Antibody Fv design against a bacterial DUF3052 family protein

The surface covered by the Fv on this bacterial DUF3052 family protein was mostly a long, proline-rich loop, flanked by a short helix and a strand. It mixed hydrophobic side chains with exposed backbone and charged residues. All structures and binding outcomes here were predicted by computer, with designs compared on a model's score for the interface.

Target sequence: METSKSAVRGPQKRRWLSEQKLGTTERSRVAAKYAPDDYAQLLKPVPPSVVFEKKVSQRTDIVHVFSDKKSSLKAELVALRKSIKSDAVVWVSWPKKASKVQTDIIEDTVRELALPLGFVDVKVCAVSEVWSGLKLVVRKELR

Starting design: VH: QVQLQESGPGLVKPSETLSLTCSISGVSYNILYVSWIRQSPGKGLEWIGYIDSSESTQYNPSLKSRLTISVDTSKNQFSLKITSVTAADTAVYYCASLTLIRGENRTYWGQGTPVTVSS VL: EIVLTQSPATLSVSPGGRASLSCRASQSVVNSLSWYQQKPGQAPRLVIYGVSNLITDISPRFSGSRSGTDFNLTISRMQSGDFAVYFCQQMYNMTITFGQGTKLEIK

Folding the sequences together gives this model.
């Protein structure tokens, strides 16, 4: 659906939540952790059925964690494996190199932390000019 | 911290256009949708339409042919126009925002502005 | 169009009592159901969103629940400030609809 539109000028459309909700009404609960102040601008357009919740729980369908430090991200991923339901989606975002934000996280850092915990990476995308994102799900064998 | 204020004429003649403005102050970059809602005696709350952060609109089908909702993003100022008004359009009109504050949904409502449609 | 039917239309409860208000959706709205409180002369105020998420400033005496397309708002140990009109609202399907309201009054 999004194939040709990426060539259009301006920021690429950030449709990751919309794409996750296409054809399903069950992925409605989203928890964002440490999200930037302009998080709502990163999500345009937001499907009307999405409910943003303050805390992660067994009801949460999508968790979006922002981090710029490897140690903090590790702690968050460990905690999430204990608290999320097995079919929840976890998105991790970290600063792009071009953003000039100091970080010890690169894409492979996220994999290094997540794979031993039972996650698998599904896809990578640009969330904004500042943030990269990696989609994680729990490995099927552990569900 | 998001504050909304409706403004516009309180009296509109039948067949003319009702035109209202909603000014939003506070943390505007967290707004997901801005809605217009009206409330009349005996009919309760009626959703009119909304505009999202991509400037896409959705309208109540019963009113759609008479509605325009727009935004001036430089001023965080939202407009409602209803053409060809009748006495049935007499109501208190509210704007409301759906906002995202620290990862949680919040709605904020203006104080409301009464509009009477009368000769 | 998704219709939200509230019952009862009016509920009389003594101070300190417990109120249970019902909202039925004509089709699934999943978790896109909110509850609002409205006092005379005021705009509606959000109490609960996403079925059961209590707003920080709202007393934990308020709670929300769902069973299929049936939703309930429960208020324990009723206080004078809780007597108001309550509306349910959905925003599931590109439109917003409201229930017609339940007036919660002092017995």

Binder residues carry H: for the heavy chain or L: for the light chain, and target residues have no prefix. Numbering runs sequentially along each chain.

Trial 1 made H:Leu32→Val in CDR-H1, and computed binding went down sharply. The leucine had rested against Ala40, Val46 and Phe52, whereas the valine variant could not be placed reliably. The shorter, β-branched side chain probably could not span this hydrophobic patch.

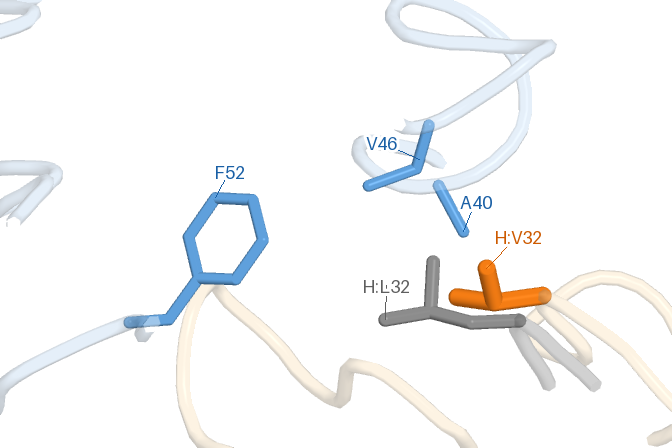
H:Leu32→Val is shown beside Ala40, Val46 and Phe52, with the old side chain gray, the new one orange and target residues blue. In every panel, a dashed line is a polar contact in that particular model; the text goes by what most predictions agree on, which may be fewer bonds.

Trial 2 paired H:Gly103→Arg in CDR-H3 with framework substitution L:Tyr49→Trp and was far inferior by the score. The glycine had only grazed Phe52 through Lys54, while the tyrosine had lain against Val51 and hydrogen-bonded to the Phe52 backbone. No dependable pose emerged. Either larger side chain might have crowded the loop.

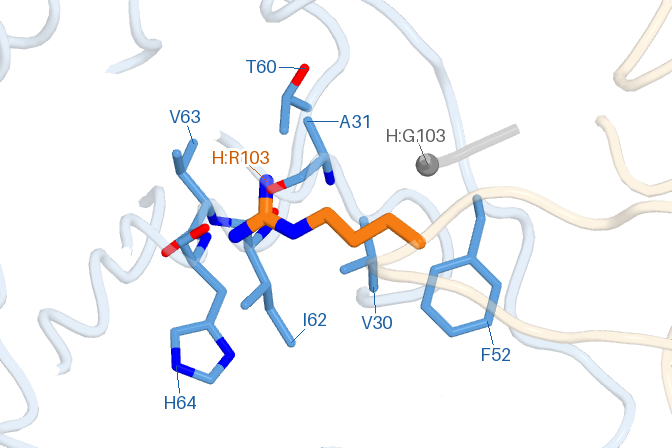
H:Gly103→Arg is overlaid on the earlier pose near Val30, Ala31, Phe52 and Ile62.

Trial 3 combined H:Tyr29→Ile, H:Tyr33→Leu, L:Asn31→Asp and L:Tyr92→Phe. Computed binding went down steeply, and the pose was uncertain. The original residues had contacted, respectively, the Asp37, Asp38 and Gln41 patch, the Val46 backbone, Ser28 and Arg29, and Thr25. No single substitution could be blamed.

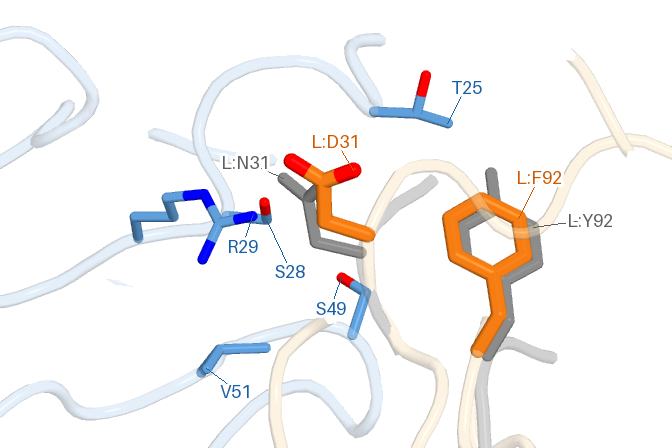
L:Asn31→Asp and L:Tyr92→Phe are overlaid on the earlier pose near Thr25, Ser28 and Arg29.

Trial 4 introduced H:Gly103→Met, which was far superior by the score. Where glycine had offered almost nothing, methionine lay against Ala31, Ala32, Tyr39 and Phe52, and its backbone hydrogen-bonded to that of Glu53. Its flexible, nonpolar side chain apparently filled a vacant hydrophobic recess. L:Tyr49 also gained contact with Phe52 and L:Thr56 bonded to Lys54, although H:Asn105 lost its bond to Phe52. This became the working design.

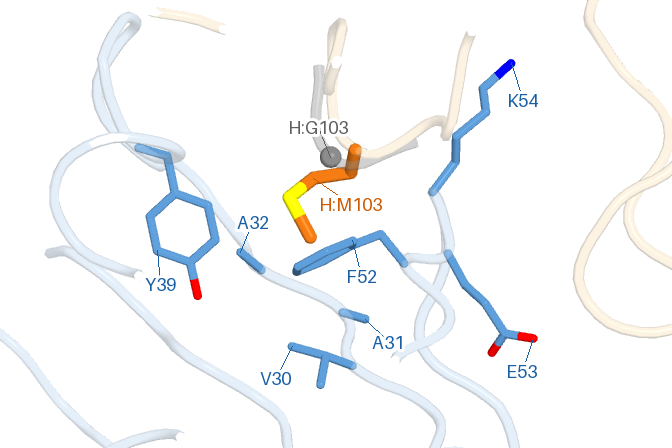
H:Gly103→Met is shown with Ala31, Ala32, Tyr39, Phe52 and Glu53.

With L:Tyr49→Arg in trial 5, computed binding went down a long way. Arginine kept the Val51 contact but bonded to the backbone of Pro48 and Val50 instead of Phe52. Both it and H:Met103 lost their packing against Phe52, suggesting that the tyrosine helped organize this region.

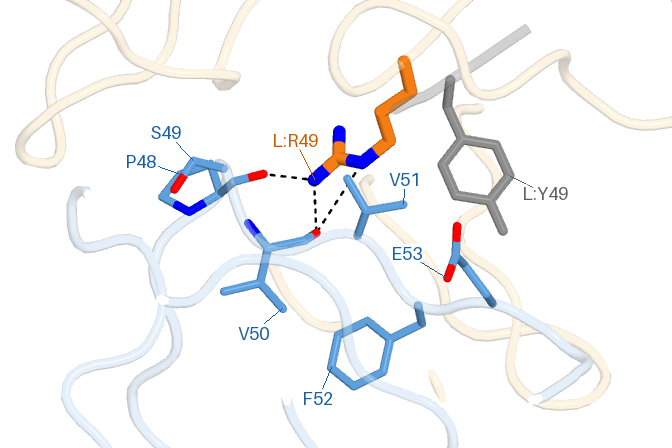
L:Tyr49→Arg is shown along the loop from Pro48 to Glu53.

Trial 6, L:Gly50→Thr in CDR-L2, proved markedly inferior by the score. Glycine had bonded to Arg29 through its backbone. Threonine both bonded to and leaned on that residue, but the pose shifted and H:Met103 lost Ala31 and Phe52. Making room for a side chain here seemed to cost better contacts elsewhere.

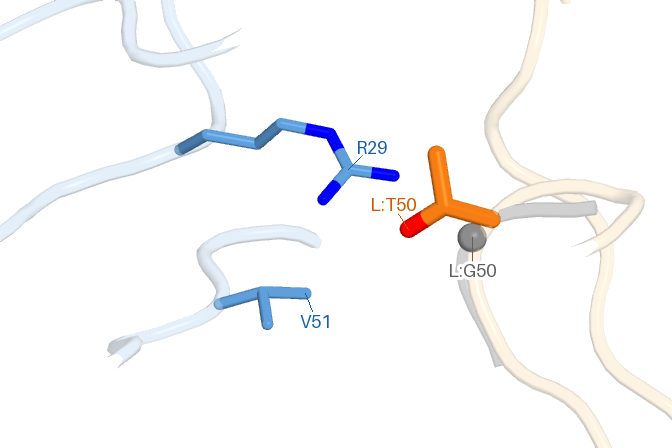
L:Gly50→Thr is shown near Arg29 and Val51, with the old binder overlaid on the new pose.

In trial 7, H:Asn30→Arg in CDR-H1 sent computed binding far down. The asparagine had merely skirted Asp37, Asp38, Ala40 and Gln41. Despite the nearby acidic residues, arginine gave no reliable pose, and the contacts did not explain why.

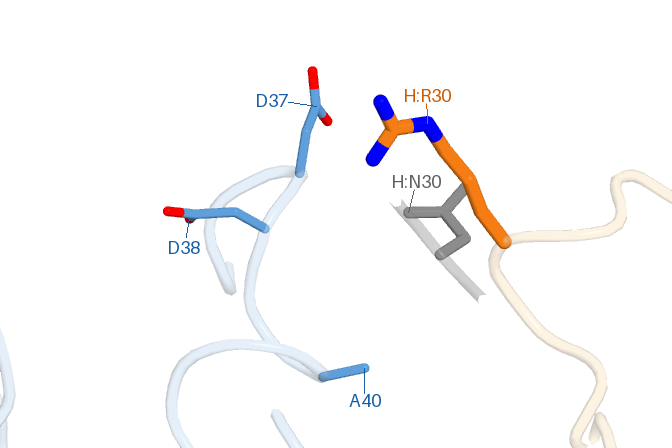
H:Asn30→Arg is shown near Asp37, Asp38 and Ala40.

Trial 8 joined H:Ser53→Gly in CDR-H2 with L:Asn53→Gln in CDR-L2, a pair far inferior by the score. Serine had touched Lys44, and asparagine had hydrogen-bonded to Arg29 and Glu53. The complex could not be modelled with confidence. A looser heavy loop or an overlong amide side chain might have been responsible.

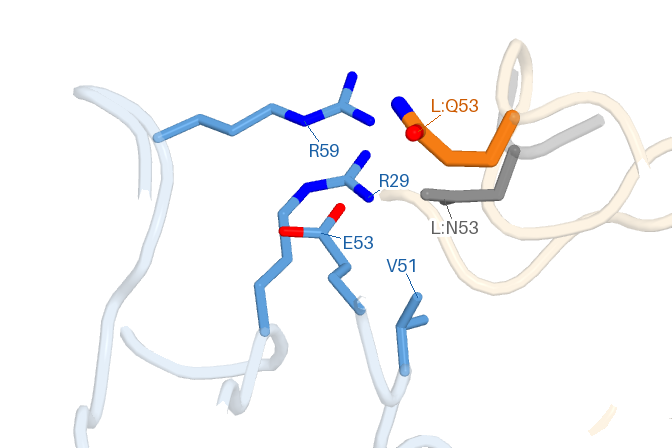
L:Asn53→Gln is overlaid on the earlier pose near Arg29, Val51, Glu53 and Arg59.

Trial 9 made H:Tyr29→Lys and L:Ser52→Asp, and computed binding went up. Lysine gave up the tyrosine's packing against Asp37 and Asp38, while aspartate in CDR-L2 turned a hydrogen bond with Arg59 into a salt bridge. Another salt bridge formed between H:Glu104 and Lys54. Better charge pairing was a plausible cause, though neither substitution was tested alone. Both were carried forward.

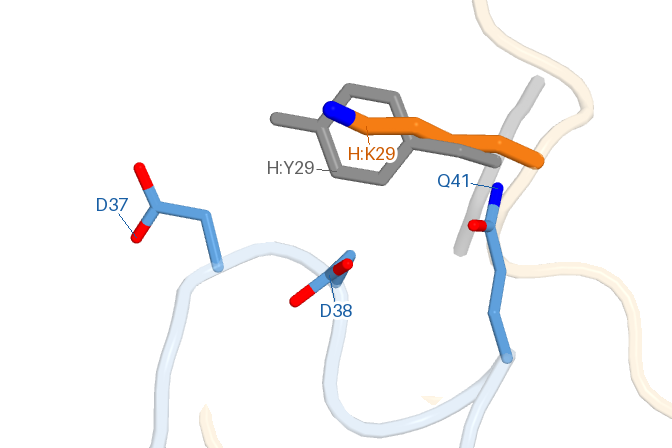
H:Tyr29→Lys is shown with Asp37, Asp38 and Gln41.

Trial 10 brought together H:Ser28→Thr, H:Ser56→Arg, L:Met91→Ser and L:Met94→Asn, and the result was superior by the score. In CDR-L3, L:Ser91 kept the methionine's contact with Pro48 and added hydrogen bonds to the backbone of Pro48 and Ser49, while L:Asn94 largely withdrew from Pro48. H:Arg56 newly reached Pro45, and H:Thr28, like the serine, made no lasting contact. Smaller CDR-L3 side chains may have let the backbones approach. All four entered the working design.

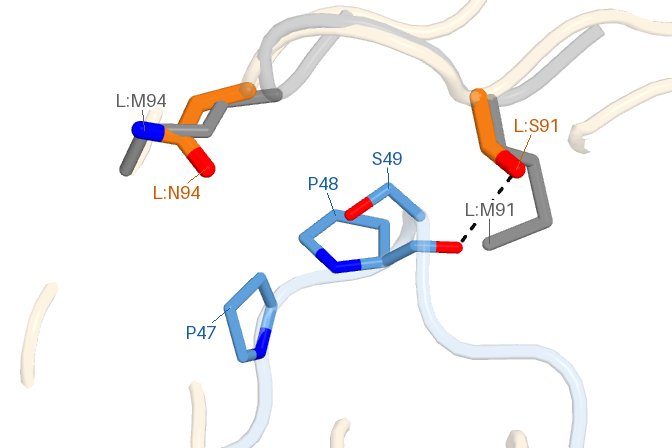
L:Met91→Ser and L:Met94→Asn are shown beside Pro47, Pro48 and Ser49.

After H:Leu32→His, H:Ser54→Gly, H:Leu100→Phe and H:Arg102→Lys in trial 11, computed binding went down. Histidine left Phe52 for Lys44, Pro45 and a bond to the Val46 backbone. Phenylalanine added Val46 to the leucine's Ala40 and Phe52 contacts, and the other two positions stayed marginal. The pose moved and L:Tyr49 lost its packing against Phe52, which possibly outweighed the gains.

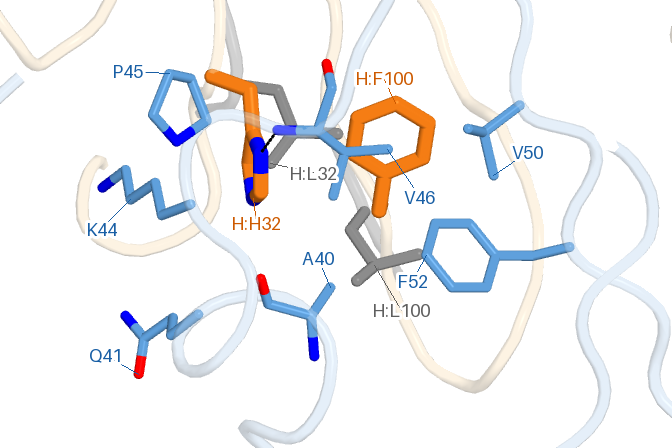
H:Leu32→His and H:Leu100→Phe are shown near Ala40, Val46 and Phe52, with the old binder overlaid on the new pose.

Trial 12 tested L:Ser32→Glu in CDR-L1 and came out far inferior by the score. Glutamate still touched Ser49 but traded the serine's bond to its backbone for one to Ser28. A longer, charged side chain was probably costly to bury where a small hydroxyl had fitted.

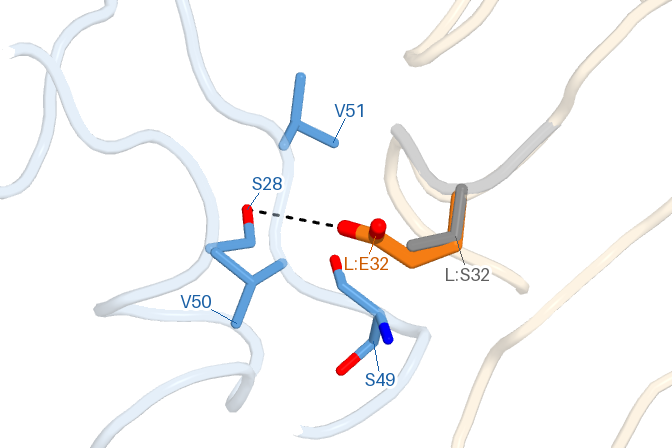
L:Ser32→Glu is shown with Ser28, Ser49, Val50 and Val51.

Trial 13 comprised H:Ser53→Leu, H:Leu100→Arg, L:Asn31→Val and L:Tyr92→His, and computed binding went down. H:Leu53 lost Lys44 and L:His92 lost Thr25. Valine still met Arg29 but lacked the asparagine's hydrogen bonds to it and Ser28. Arginine exchanged Ala40 for Tyr39 and brought a charge alongside Phe52. Any of these could have contributed.

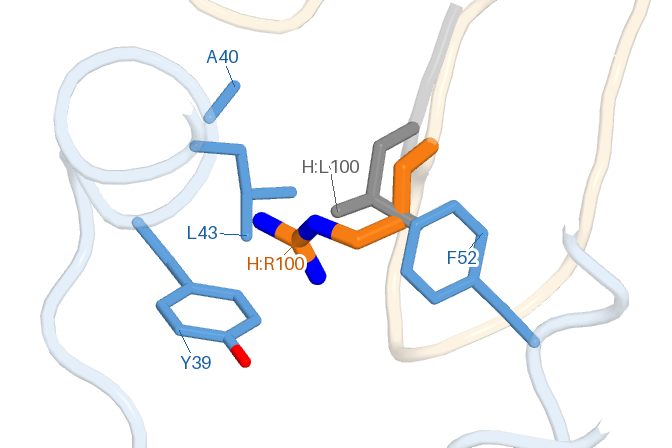
H:Leu100→Arg is shown among Tyr39, Ala40, Leu43 and Phe52.

H:Leu32→Ile, H:Tyr33→Ile, H:Leu100→Tyr and L:Ser32→Arg left trial 14 inferior by the score. H:Ile32 retained only Val46, H:Ile33 stayed on Pro48, and H:Tyr100 added Tyr39. Arginine kept the Ser49 bond and reached the backbone from Gly23 to Thr25. These additions apparently did not repay the losses, which included H:Met103 against Tyr39 and the bonds from L:Asn31 to Arg29 and L:Ser91 to Pro48.

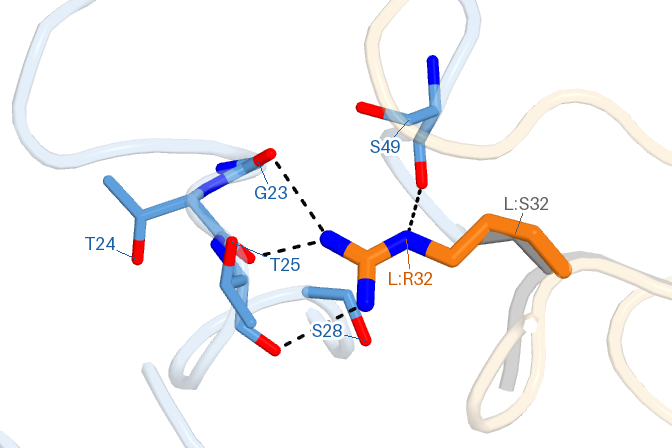
L:Ser32→Arg is shown with Gly23, Thr24, Thr25, Ser28 and Ser49.

Trial 15 made H:Lys29→Ile, and computed binding went down heavily. In the working design, the lysine's backbone had bonded to Gln41, while isoleucine yielded no trustworthy pose. Since tyrosine and lysine had both been accommodated, β-branching may have disturbed CDR-H1.

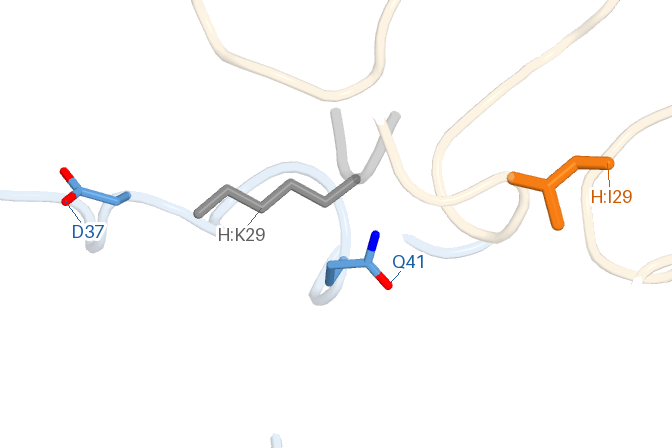
H:Lys29→Ile is overlaid on the earlier pose near Asp37 and Gln41.

Trial 16 combined H:Lys29→Phe, H:Ser53→Ala, H:Asn105→Met and L:Val51→Ile and was about level by the score. Phenylalanine kept the Gln41 bond and added Asp37 and Asp38, alanine still met Lys44, and isoleucine remained peripheral. Methionine replaced hydrogen bonds to the Val50 and Phe52 backbone with packing against Val51 and Phe52. Gains and losses may have cancelled, and the set was not kept.

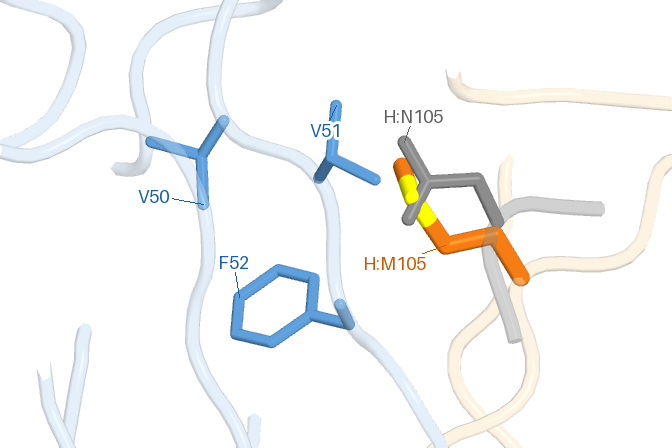
H:Asn105→Met is shown beside Val50, Val51 and Phe52.

In trial 17, H:Arg56→Leu left computed binding essentially unchanged. The Pro45 contact disappeared, which suggested that it had contributed little. The working design retained arginine.

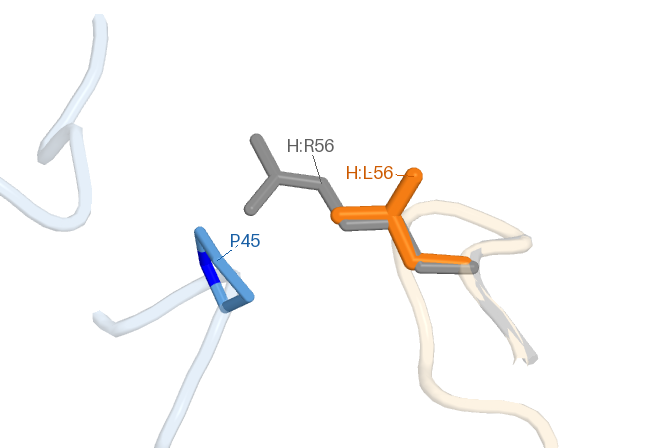
H:Arg56→Leu is shown near Pro45.

The best design was that of trial 10, far superior to the start by the score and with a confidently predicted interface. It carried H:Ser28→Thr, H:Tyr29→Lys, H:Ser56→Arg, H:Gly103→Met, L:Ser52→Asp, L:Met91→Ser and L:Met94→Asn.

Final design: VH: QVQLQESGPGLVKPSETLSLTCSISGVTKNILYVSWIRQSPGKGLEWIGYIDSSERTQYNPSLKSRLTISVDTSKNQFSLKITSVTAADTAVYYCASLTLIRMENRTYWGQGTPVTVSS VL: EIVLTQSPATLSVSPGGRASLSCRASQSVVNSLSWYQQKPGQAPRLVIYGVDNLITDISPRFSGSRSGTDFNLTISRMQSGDFAVYFCQQSYNNTITFGQGTKLEIK

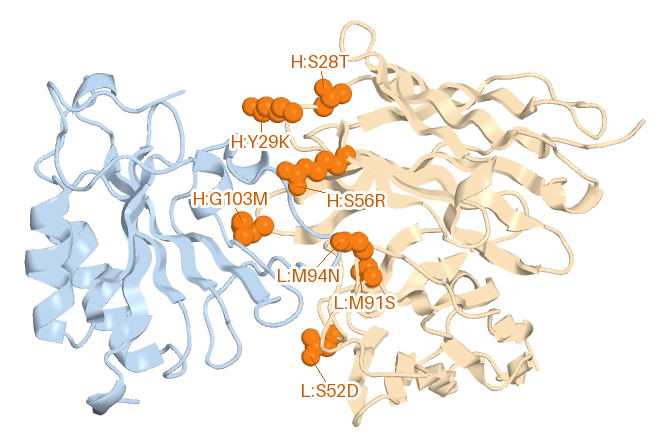
The final complex is shown with the target pale blue, the binder pale orange and side chains that differ from the start as orange spheres.

The predictions favored a binder that surrounded the target's Phe52 with nonpolar and aromatic side chains: H:Met103, H:Leu32, H:Leu100 and L:Tyr49. The methionine, reaching toward Ala31, Ala32 and Tyr39, gave the only gain traced to a single substitution. Around this core they favored small residues, with L:Ser32 bonding to the loop backbone and L:Gly50 beside Arg29. Support for L:Ser91 at Pro48, L:Asn31 at Ser28 and Arg29, and an acidic L:Asp52 opposite Arg59 came only from combined substitutions, and H:Arg56 appeared dispensable.

The predictions disfavored valine in place of H:Leu32, isoleucine for H:Lys29, arginine for H:Asn30 or L:Tyr49, and the larger residues tried for L:Gly50 and L:Ser32. New contacts at the rim did not rescue computed binding when packing around Phe52 was lost.